# Sequence changes in a nanobody against an MgsA domain-containing protein

The target is a bacterial protein annotated as containing an MgsA AAA+ ATPase C-terminal domain, and the sequence used here may be only part of it. The modelled binding site combines helices and loops, which present charged groups, aromatic rings and exposed backbone. The binder is a nanobody of 118 residues, with three variable loops, CDR1, CDR2 and CDR3, on a supporting framework.

Target sequence: MPDDGYESNSEMQQIFSEDQRDRQPSNNEINWSVVDKADAARRIVTRKLLNGGKLHTGEDFERAAFVFQHGDTPDDYLLAHTLAMVAIARGQSSAIWIAAATLDRYLDSIHQPQIYGTQFHTKPDEPATQEPYNRGLISDAVRRQLGVPSQAAQEEQRKQSGAERPHP

Starting nanobody: QVQLVESGGGLVQPGGSLRLSCAASGFTFLTSNMIWVRQAPGKGPEWIAYIRGTIPEFRDDSTKGRFTISRDNAKNTLYLQMTSLKPEDTALYYCARERGDGPNLSYRGPGTQVTVSS

Here is the predicted structure of the unmutated complex.
Amino acid sequence: MPDDGYESNSEMQQIFSEDQRDRQPSNNEINWSVVDKADAARRIVTRKLLNGGKLHTGEDFERAAFVFQHGDTPDDYLLAHTLAMVAIARGQSSAIWIAAATLDRYLDSIHQPQIYGTQFHTKPDEPATQEPYNRGLISDAVRRQLGVPSQAAQEEQRKQSGAERPHP
Amino acid sequence: QVQLVESGGGLVQPGGSLRLSCAASGFTFLTSNMIWVRQAPGKGPEWIAYIRGTIPEFRDDSTKGRFTISRDNAKNTLYLQMTSLKPEDTALYYCARERGDGPNLSYRGPGTQVTVSS
Repeated sequence: MPDDGYESNSEMQQIFSEDQRDRQPSNNEINWSVVDKADAARRIVTRKLLNGGKLHTGEDFERAAFVFQHGDTPDDYLLAHTLAMVAIARGQSSAIWIAAATLDRYLDSIHQPQIYGTQFHTKPDEPATQEPYNRGLISDAVRRQLGVPSQAAQEEQRKQSGAERPHP
Repeated sequence: QVQLVESGGGLVQPGGSLRLSCAASGFTFLTSNMIWVRQAPGKGPEWIAYIRGTIPEFRDDSTKGRFTISRDNAKNTLYLQMTSLKPEDTALYYCARERGDGPNLSYRGPGTQVTVSS
């Protein structure tokens, strides 16, 4: 049910704000060793909130999905995808994109082709690549319904390799 | 804390061989894509070899025939076996972890020097 009378959890809001603030600098300016430690602590607290039944709104579940999207195991990404689906089921349509991105990140983590094209791989002195990518599985019409860029838009993004990449 | 520490470099004569190691800790090594990069004096970084799961990829055919990338997931260690070394292979070699939401080279080690000289 999209609106069951709960307010969004203020601790989850604070966790999400810190997660996003850590990623505001350009990627090459971020101190990832510090951010990785903070991300791990945020996953622990978020899991406690989940297990304690403290998250209720679509916004709560979307915020939690971002926290687990910033994990480093396939289970973290699957949990993030599951939480994004819960957020959508509760009427949080902004979570549609992170639902797609987390499935792609999960597939990448188990070395399978991505489906939506949300993951970009960069090597020094080369443009980014989206490969391996099963781009034929869905059409641009389906991509549009999910808020995922068309193949043409994705190709333009790929050609513009650089320091900043889309964050989920 | 993510840590990558390279070793196995040194001075070798042309035609020689070296095996570089990259000891990894602080992240899930098994699911991580790993890359070897080298940087010669006065040059930009040049990726050499990439491994996704167990599948290697090389930048070009000249290194593909002489270099082998491998990993030992039980030891959390990445390897670069180099043979038929040439003076133009002289560089600082470092490994890096590919990060899904940041630049690949944000997780790199300090590197190990390889010098190929008679």

All structures and outcomes here are computed rather than measured, with each change judged from a prediction of the complex. Residues are numbered sequentially along each chain, not by an antibody scheme. Every change is made in the binder, and each design is built on and compared with the best so far, called the incumbent.

## Arg52 to Lys

Changing Arg52 to Lys in CDR2 gives a predicted loss in binding. The arginine rests against target Pro132, whereas the lysine design cannot be placed on the target with confidence. Both side chains are positive, so charge alone does not appear to describe what this position contributes. The flat guanidinium group of arginine may suit the starting interface better than the small amino group of lysine.

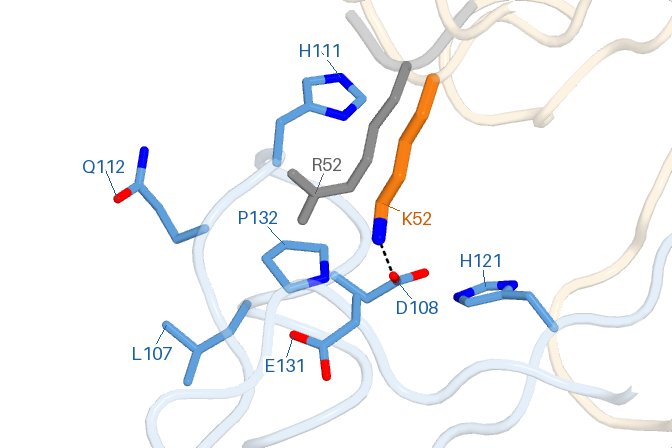
Arg52 to Lys, with the old side chain in gray, the new one in orange, and target residues including His111, Gln112 and Pro132 in blue. The close-ups each come from a single predicted structure, whose polar contacts are dashed; the description keeps to bonds found in a majority of the models.

## Glu98 to Leu, Asn104 to Gly and Leu105 to Tyr

A design combining Glu98 to Leu, Asn104 to Gly and Leu105 to Tyr is predicted to bind worse. In the incumbent, these CDR3 residues follow one target loop: Glu98 hydrogen-bonds to target His121, Asn104 bonds to the backbone of target Thr122, and Leu105 lies against target Pro124. The variant yields no reliable arrangement. Neither leucine nor glycine can supply a side-chain hydrogen bond, but the loss cannot be assigned to any one change.

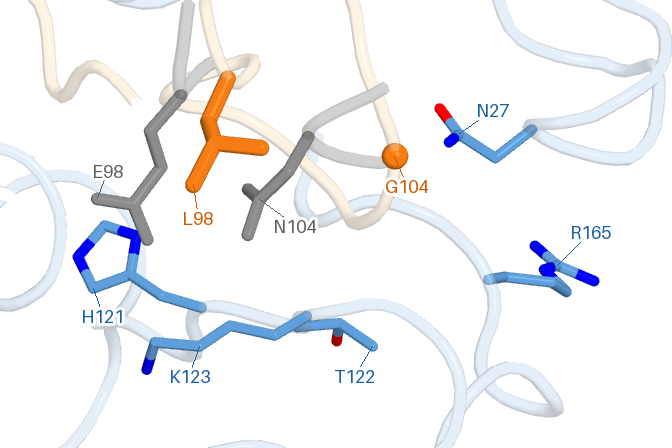
Glu98 to Leu and Asn104 to Gly, shown with target His121, Thr122 and Lys123.

## Thr28 to Gln, Arg99 to Leu and Gly102 to Tyr

Together, Thr28 to Gln in CDR1 and Arg99 to Leu and Gly102 to Tyr in CDR3 produce a predicted loss. Beforehand, the backbone of Thr28 hydrogen-bonds to target Asp72, Arg99 forms a salt bridge with target Asp36 and leans on target Trp32, and Gly102 grazes target Asn27 and Trp32. The new complex is too uncertain to interpret, so the removed charge and the added bulk both remain possible causes.

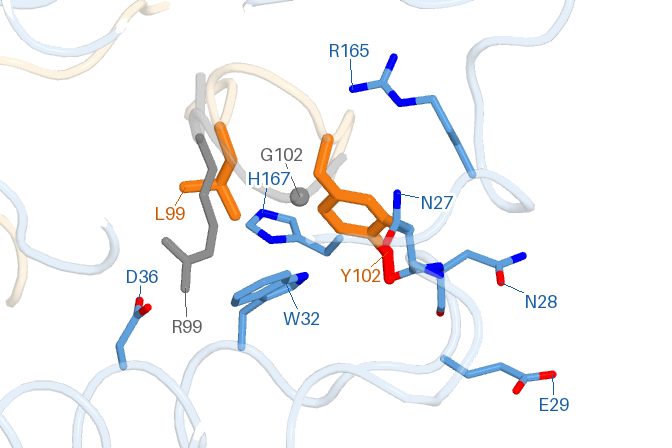
Gly102 to Tyr and Arg99 to Leu, with target Asn27, Trp32 and Asp36.

## Asp101 to Asn

Changing Asp101 to Asn in CDR3 leaves predicted binding about the same. The aspartate pairs with target Arg23 and touches target Trp32. The neutral asparagine instead lies against target Arg105 and hydrogen-bonds to it through its own backbone. Nearby, binder Pro103 moves from target Asn27 and Trp32 to Thr122. The loop seems to exchange one set of contacts for a comparable one, and the change is not kept.

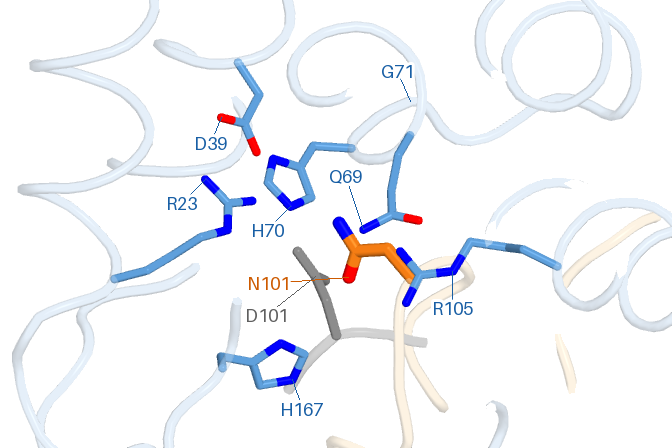
Asp101 to Asn, with target residues including Arg23 and Arg105.

## Gly100 to Asp

With Gly100 changed to Asp, the nanobody is predicted to bind worse. This CDR3 glycine only brushes target Arg105, Gln119 and Arg165. Nearby arginines might seem to invite a negative charge, but a salt bridge also needs suitable geometry. No dependable model of the aspartate complex emerges, so the contacts leave the loss unexplained.

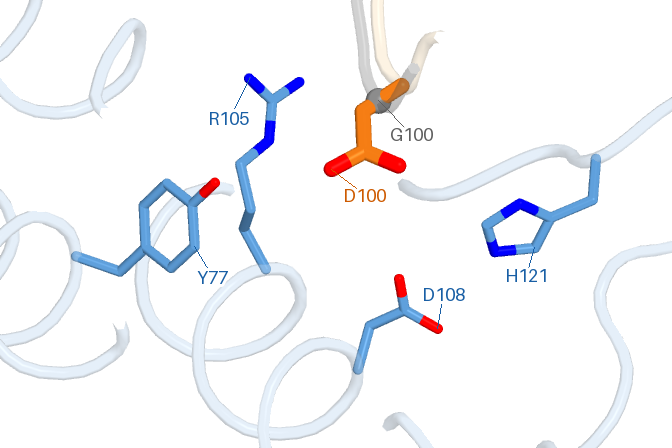
Gly100 to Asp, with target Tyr77, Arg105, Asp108 and His121.

## Gly53 to Tyr

Gly53 to Tyr, in CDR2, is a predicted loss. The glycine makes glancing contact with target His111, and the position of the tyrosine variant is uncertain. A large ring may not fit here, or the loop may need a backbone shape that glycine adopts more easily.

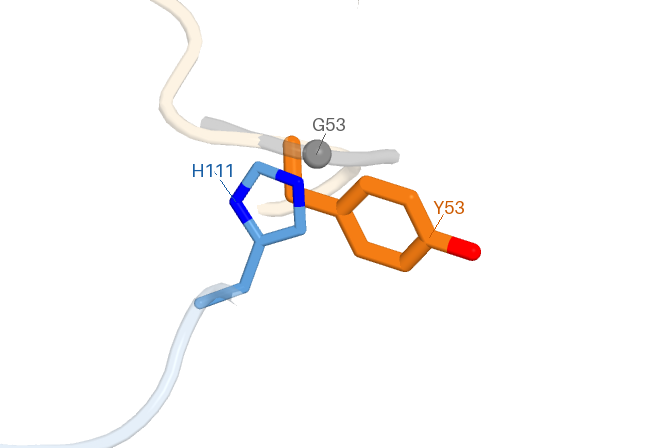
Gly53 to Tyr, beside target His111.

## Arg99 to Asp

Reversing a CDR3 charge by changing Arg99 to Asp weakens predicted binding. The arginine contacts target Trp32 and pairs with target Asp36, although it also lies close to the positive target Arg23. Aspartate could relieve that repulsion, but it is shorter and would bring a negative charge toward target Asp36. This reading is tentative because the variant has no well-defined placement.

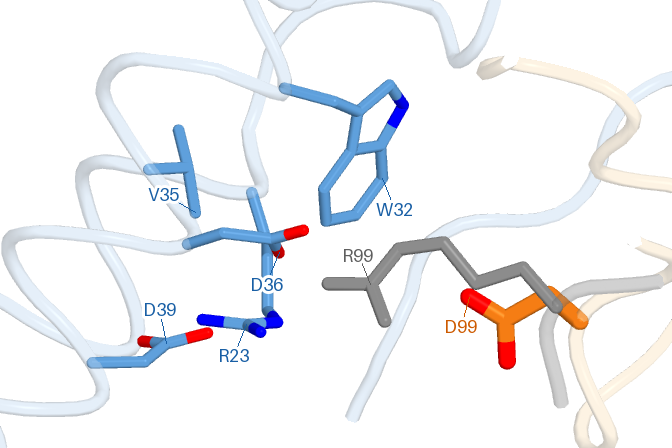
Arg99 to Asp, with target Arg23, Trp32, Asp36 and Asp39.

## Ser106 to Asn

Ser106 to Asn makes little difference to predicted binding. Either small polar residue at this CDR3 position sits against target Trp32, which may explain the tolerance. A hydrogen bond also appears between the backbone of binder Leu30 and target His111, without evident benefit. The starting nanobody remains the incumbent.

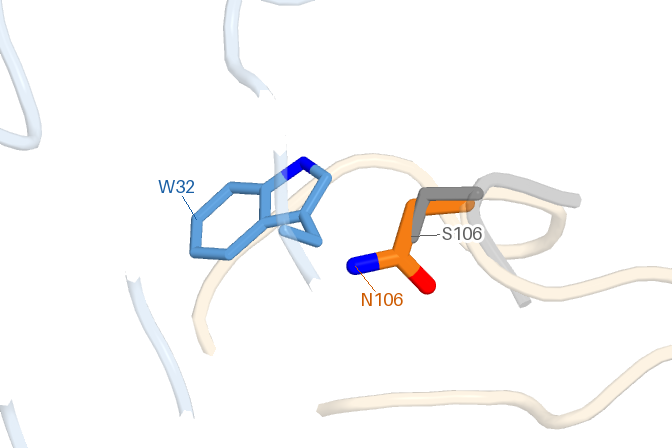
Ser106 to Asn, beside target Trp32.

## Gly102 to Glu

The design with Gly102 changed to Glu is predicted to bind far better and becomes the incumbent. The glutamate's own contacts do not explain this: where glycine skims target Asn27 and Trp32, it approaches target Asp36, a like charge.

The surroundings change too. Binder Arg99 leaves target Trp32, Asp36 and the repelling Arg23 to form a salt bridge with target Asp72, and the backbone of binder Leu30 bonds to target His111. That bond also appears with Ser106 to Asn, so the rearrangement of CDR3 is the more plausible source of the gain.

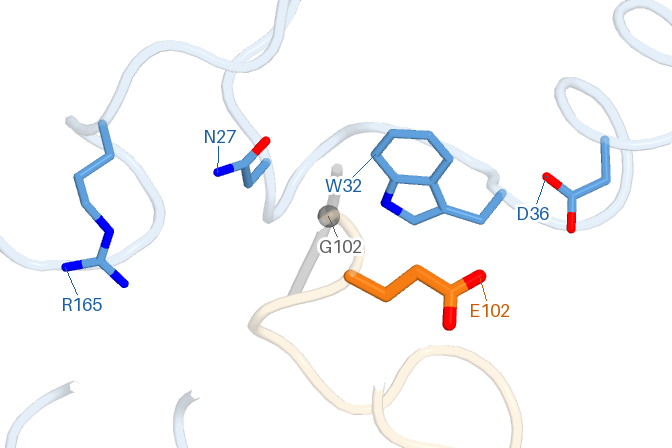
Gly102 to Glu, with target Asn27, Trp32, Asp36 and Arg165.

## Thr28 to Leu

A predicted loss follows the change of Thr28 to Leu. In the incumbent, this CDR1 threonine lies against target Asp72 and hydrogen-bonds to it through both backbone and side chain. Leucine has no hydroxyl and instead touches target Thr73. Binder Pro103 and Asn104 gain contacts elsewhere, but these apparently do not repay the lost polar bonds.

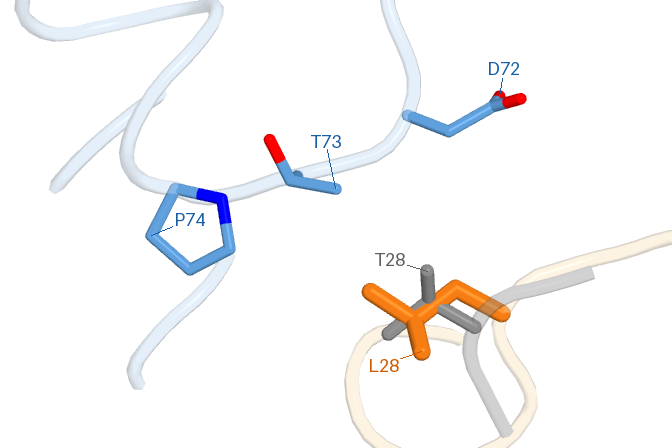
Thr28 to Leu, with target Asp72, Thr73 and Pro74.

## Tyr50 to Gln

Changing Tyr50 to Gln in CDR2 causes a large predicted loss. The tyrosine presses against target Lys123, which glutamine scarcely reaches, and binder Ile35 also loses contact with that lysine. Lysine has a long hydrocarbon stem beneath its charged tip, and an aromatic ring probably supports it better than a flexible amide does.

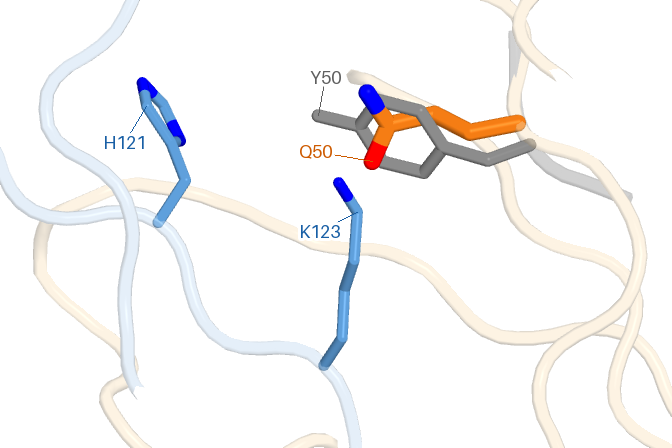
Tyr50 to Gln, with target His121 and Lys123.

## Gly100 to Pro

Gly100 to Pro brings a predicted gain and is carried forward alongside Glu102. In the incumbent, the glycine lightly touches target Phe120 and His121, whereas proline settles against His121. Two binder arginines also swap partners, leaving Arg97 with target Asp72 and Arg99 with target Asp36. Unlike the aspartate tried on the starting sequence, proline adds uncharged surface and restricts the backbone, and either property could help.

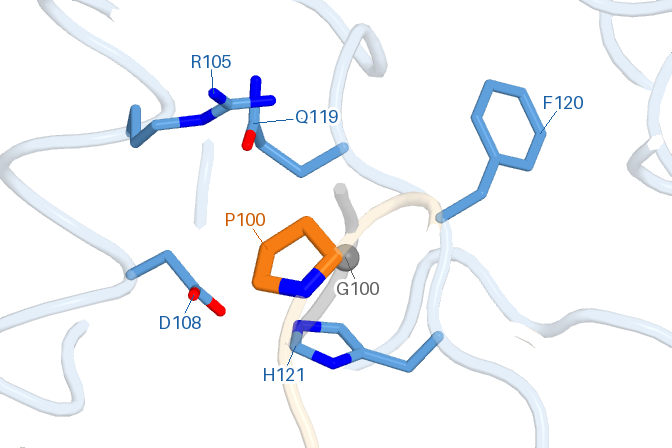
Gly100 to Pro, with target Gln119, Phe120 and His121.

## Ile35 to Trp

With Ile35 changed to Trp in CDR1, the design is predicted to bind far worse. Isoleucine contacts target Lys123, and tryptophan reaches both that residue and target Thr122. However, binder Tyr50 loses its contact with target Lys123, Pro100 parts from target His121, and Asp101 switches from target Arg105 to Arg23. The bulky ring appears to gain its own contact by disturbing others.

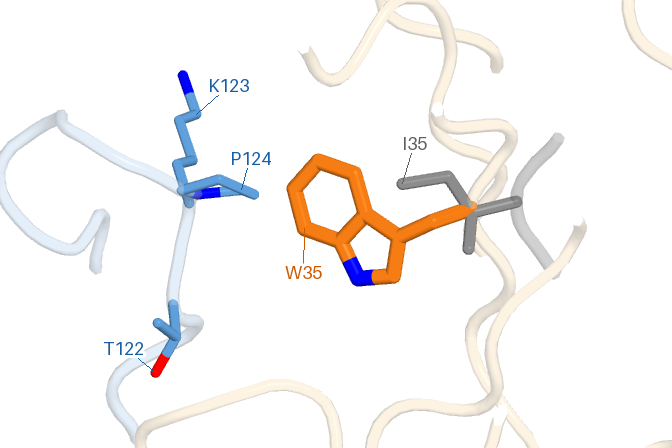
Ile35 to Trp, with target Thr122, Lys123 and Pro124.

## Thr31 to Ser, Arg52 to Ser and Asp101 to Asn

The combination of Thr31 to Ser, Arg52 to Ser and Asp101 to Asn is predicted to bind better, and all three enter the incumbent. In CDR1, residue 31 trades contact with target Pro74 for a hydrogen bond to the backbone of target Ser109. In CDR2, residue 52 gives up bonds to the backbone of target His111 and Gln112, while the backbone of binder Gly53 gains one to His111.

In CDR3, residue 101 loses its salt bridge with target Arg105 but keeps its backbone bond to target Phe120. The new amide, which can both donate and accept hydrogen bonds, engages target Arg165 and the backbone of target Thr118 and Phe120. Even so, Asp101 to Asn alone is neutral in the starting sequence, and the gain can be credited only to the group.

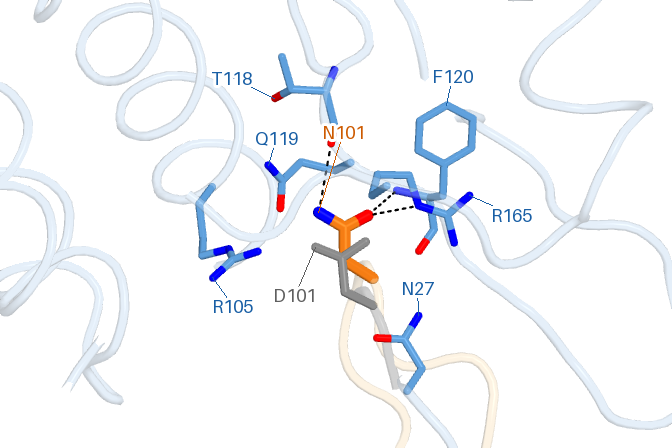
Asp101 to Asn, with target Arg105, Thr118, Phe120 and Arg165.

## Tyr50 to Asn, Ser52 to Pro and Gly53 to Leu

Changing Tyr50 to Asn, Ser52 to Pro and Gly53 to Leu, all in CDR2, gives a large predicted loss. Pro52 and Leu53 both meet target His111, and Leu53 also reaches target Ile110. Yet the backbone bonds from binder Leu30 and Gly53 to target His111 disappear, Ser31 leaves target Ser109, and Asn50 hardly contacts target Lys123. The result agrees with the single changes at positions 50 and 53, although the three contributions cannot be separated.

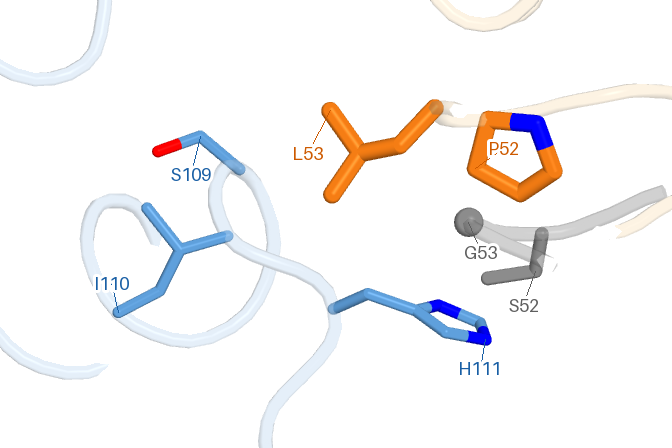
Gly53 to Leu and Ser52 to Pro, with target Ser109, Ile110 and His111.

## Tyr107 to Phe

Predicted binding is essentially unchanged by Tyr107 to Phe, so the incumbent stands. This CDR3 tyrosine hydrogen-bonds to target Asp36 and the backbone of target Trp32. Phenylalanine lacks the hydroxyl but lies against target Trp32, Ser33 and Asp36. The ring may be what matters, or a new salt bridge from binder Arg97 to target Asp36 may compensate.

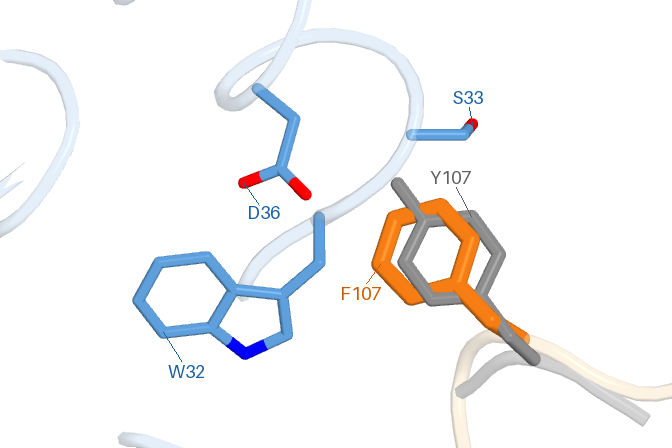
Tyr107 to Phe, with target Trp32, Ser33 and Asp36.

## What the target wants from a binder

The best design overall carries Thr31 to Ser, Arg52 to Ser, Gly100 to Pro, Asp101 to Asn and Gly102 to Glu. It is predicted to bind far better than the start, and its interface is modelled with confidence.

Final nanobody: QVQLVESGGGLVQPGGSLRLSCAASGFTFLSSNMIWVRQAPGKGPEWIAYISGTIPEFRDDSTKGRFTISRDNAKNTLYLQMTSLKPEDTALYYCARERPNEPNLSYRGPGTQVTVSS

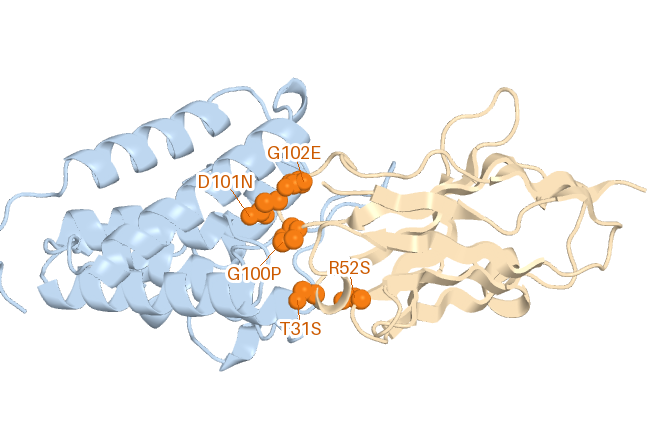
The whole final complex, with the target in pale blue, the binder in pale orange and the side chains that differ from the start as orange spheres.

The predictions favor a binder that holds the target loop from Thr118 to Glu126. Binder Ile35, Trp47 and Tyr50 supply hydrophobic and aromatic surface around target Lys123, while binder Glu57 meets its charge. In CDR3, Glu98 and a compact Pro100 engage target His121, and Asn101 bonds to the loop's backbone. Glutamate is strongly favored at binder position 102, although its effect may be indirect.

Elsewhere, the preferred design offers target Asp72 the hydroxyl of Thr28 and the positive charge of Arg97, and pairs Arg99 with target Asp36. Small residues at binder positions 31, 52 and 53 accompany hydrogen bonding to target Ser109 and His111. Near target Trp32 there is some latitude, with Ser or Asn tolerated at binder position 106 and Tyr or Phe at 107.

The predictions argue against removing the ring at binder position 50, placing a large aromatic at 35 or 53, making 28 hydrophobic, or putting aspartate at 99 or 100.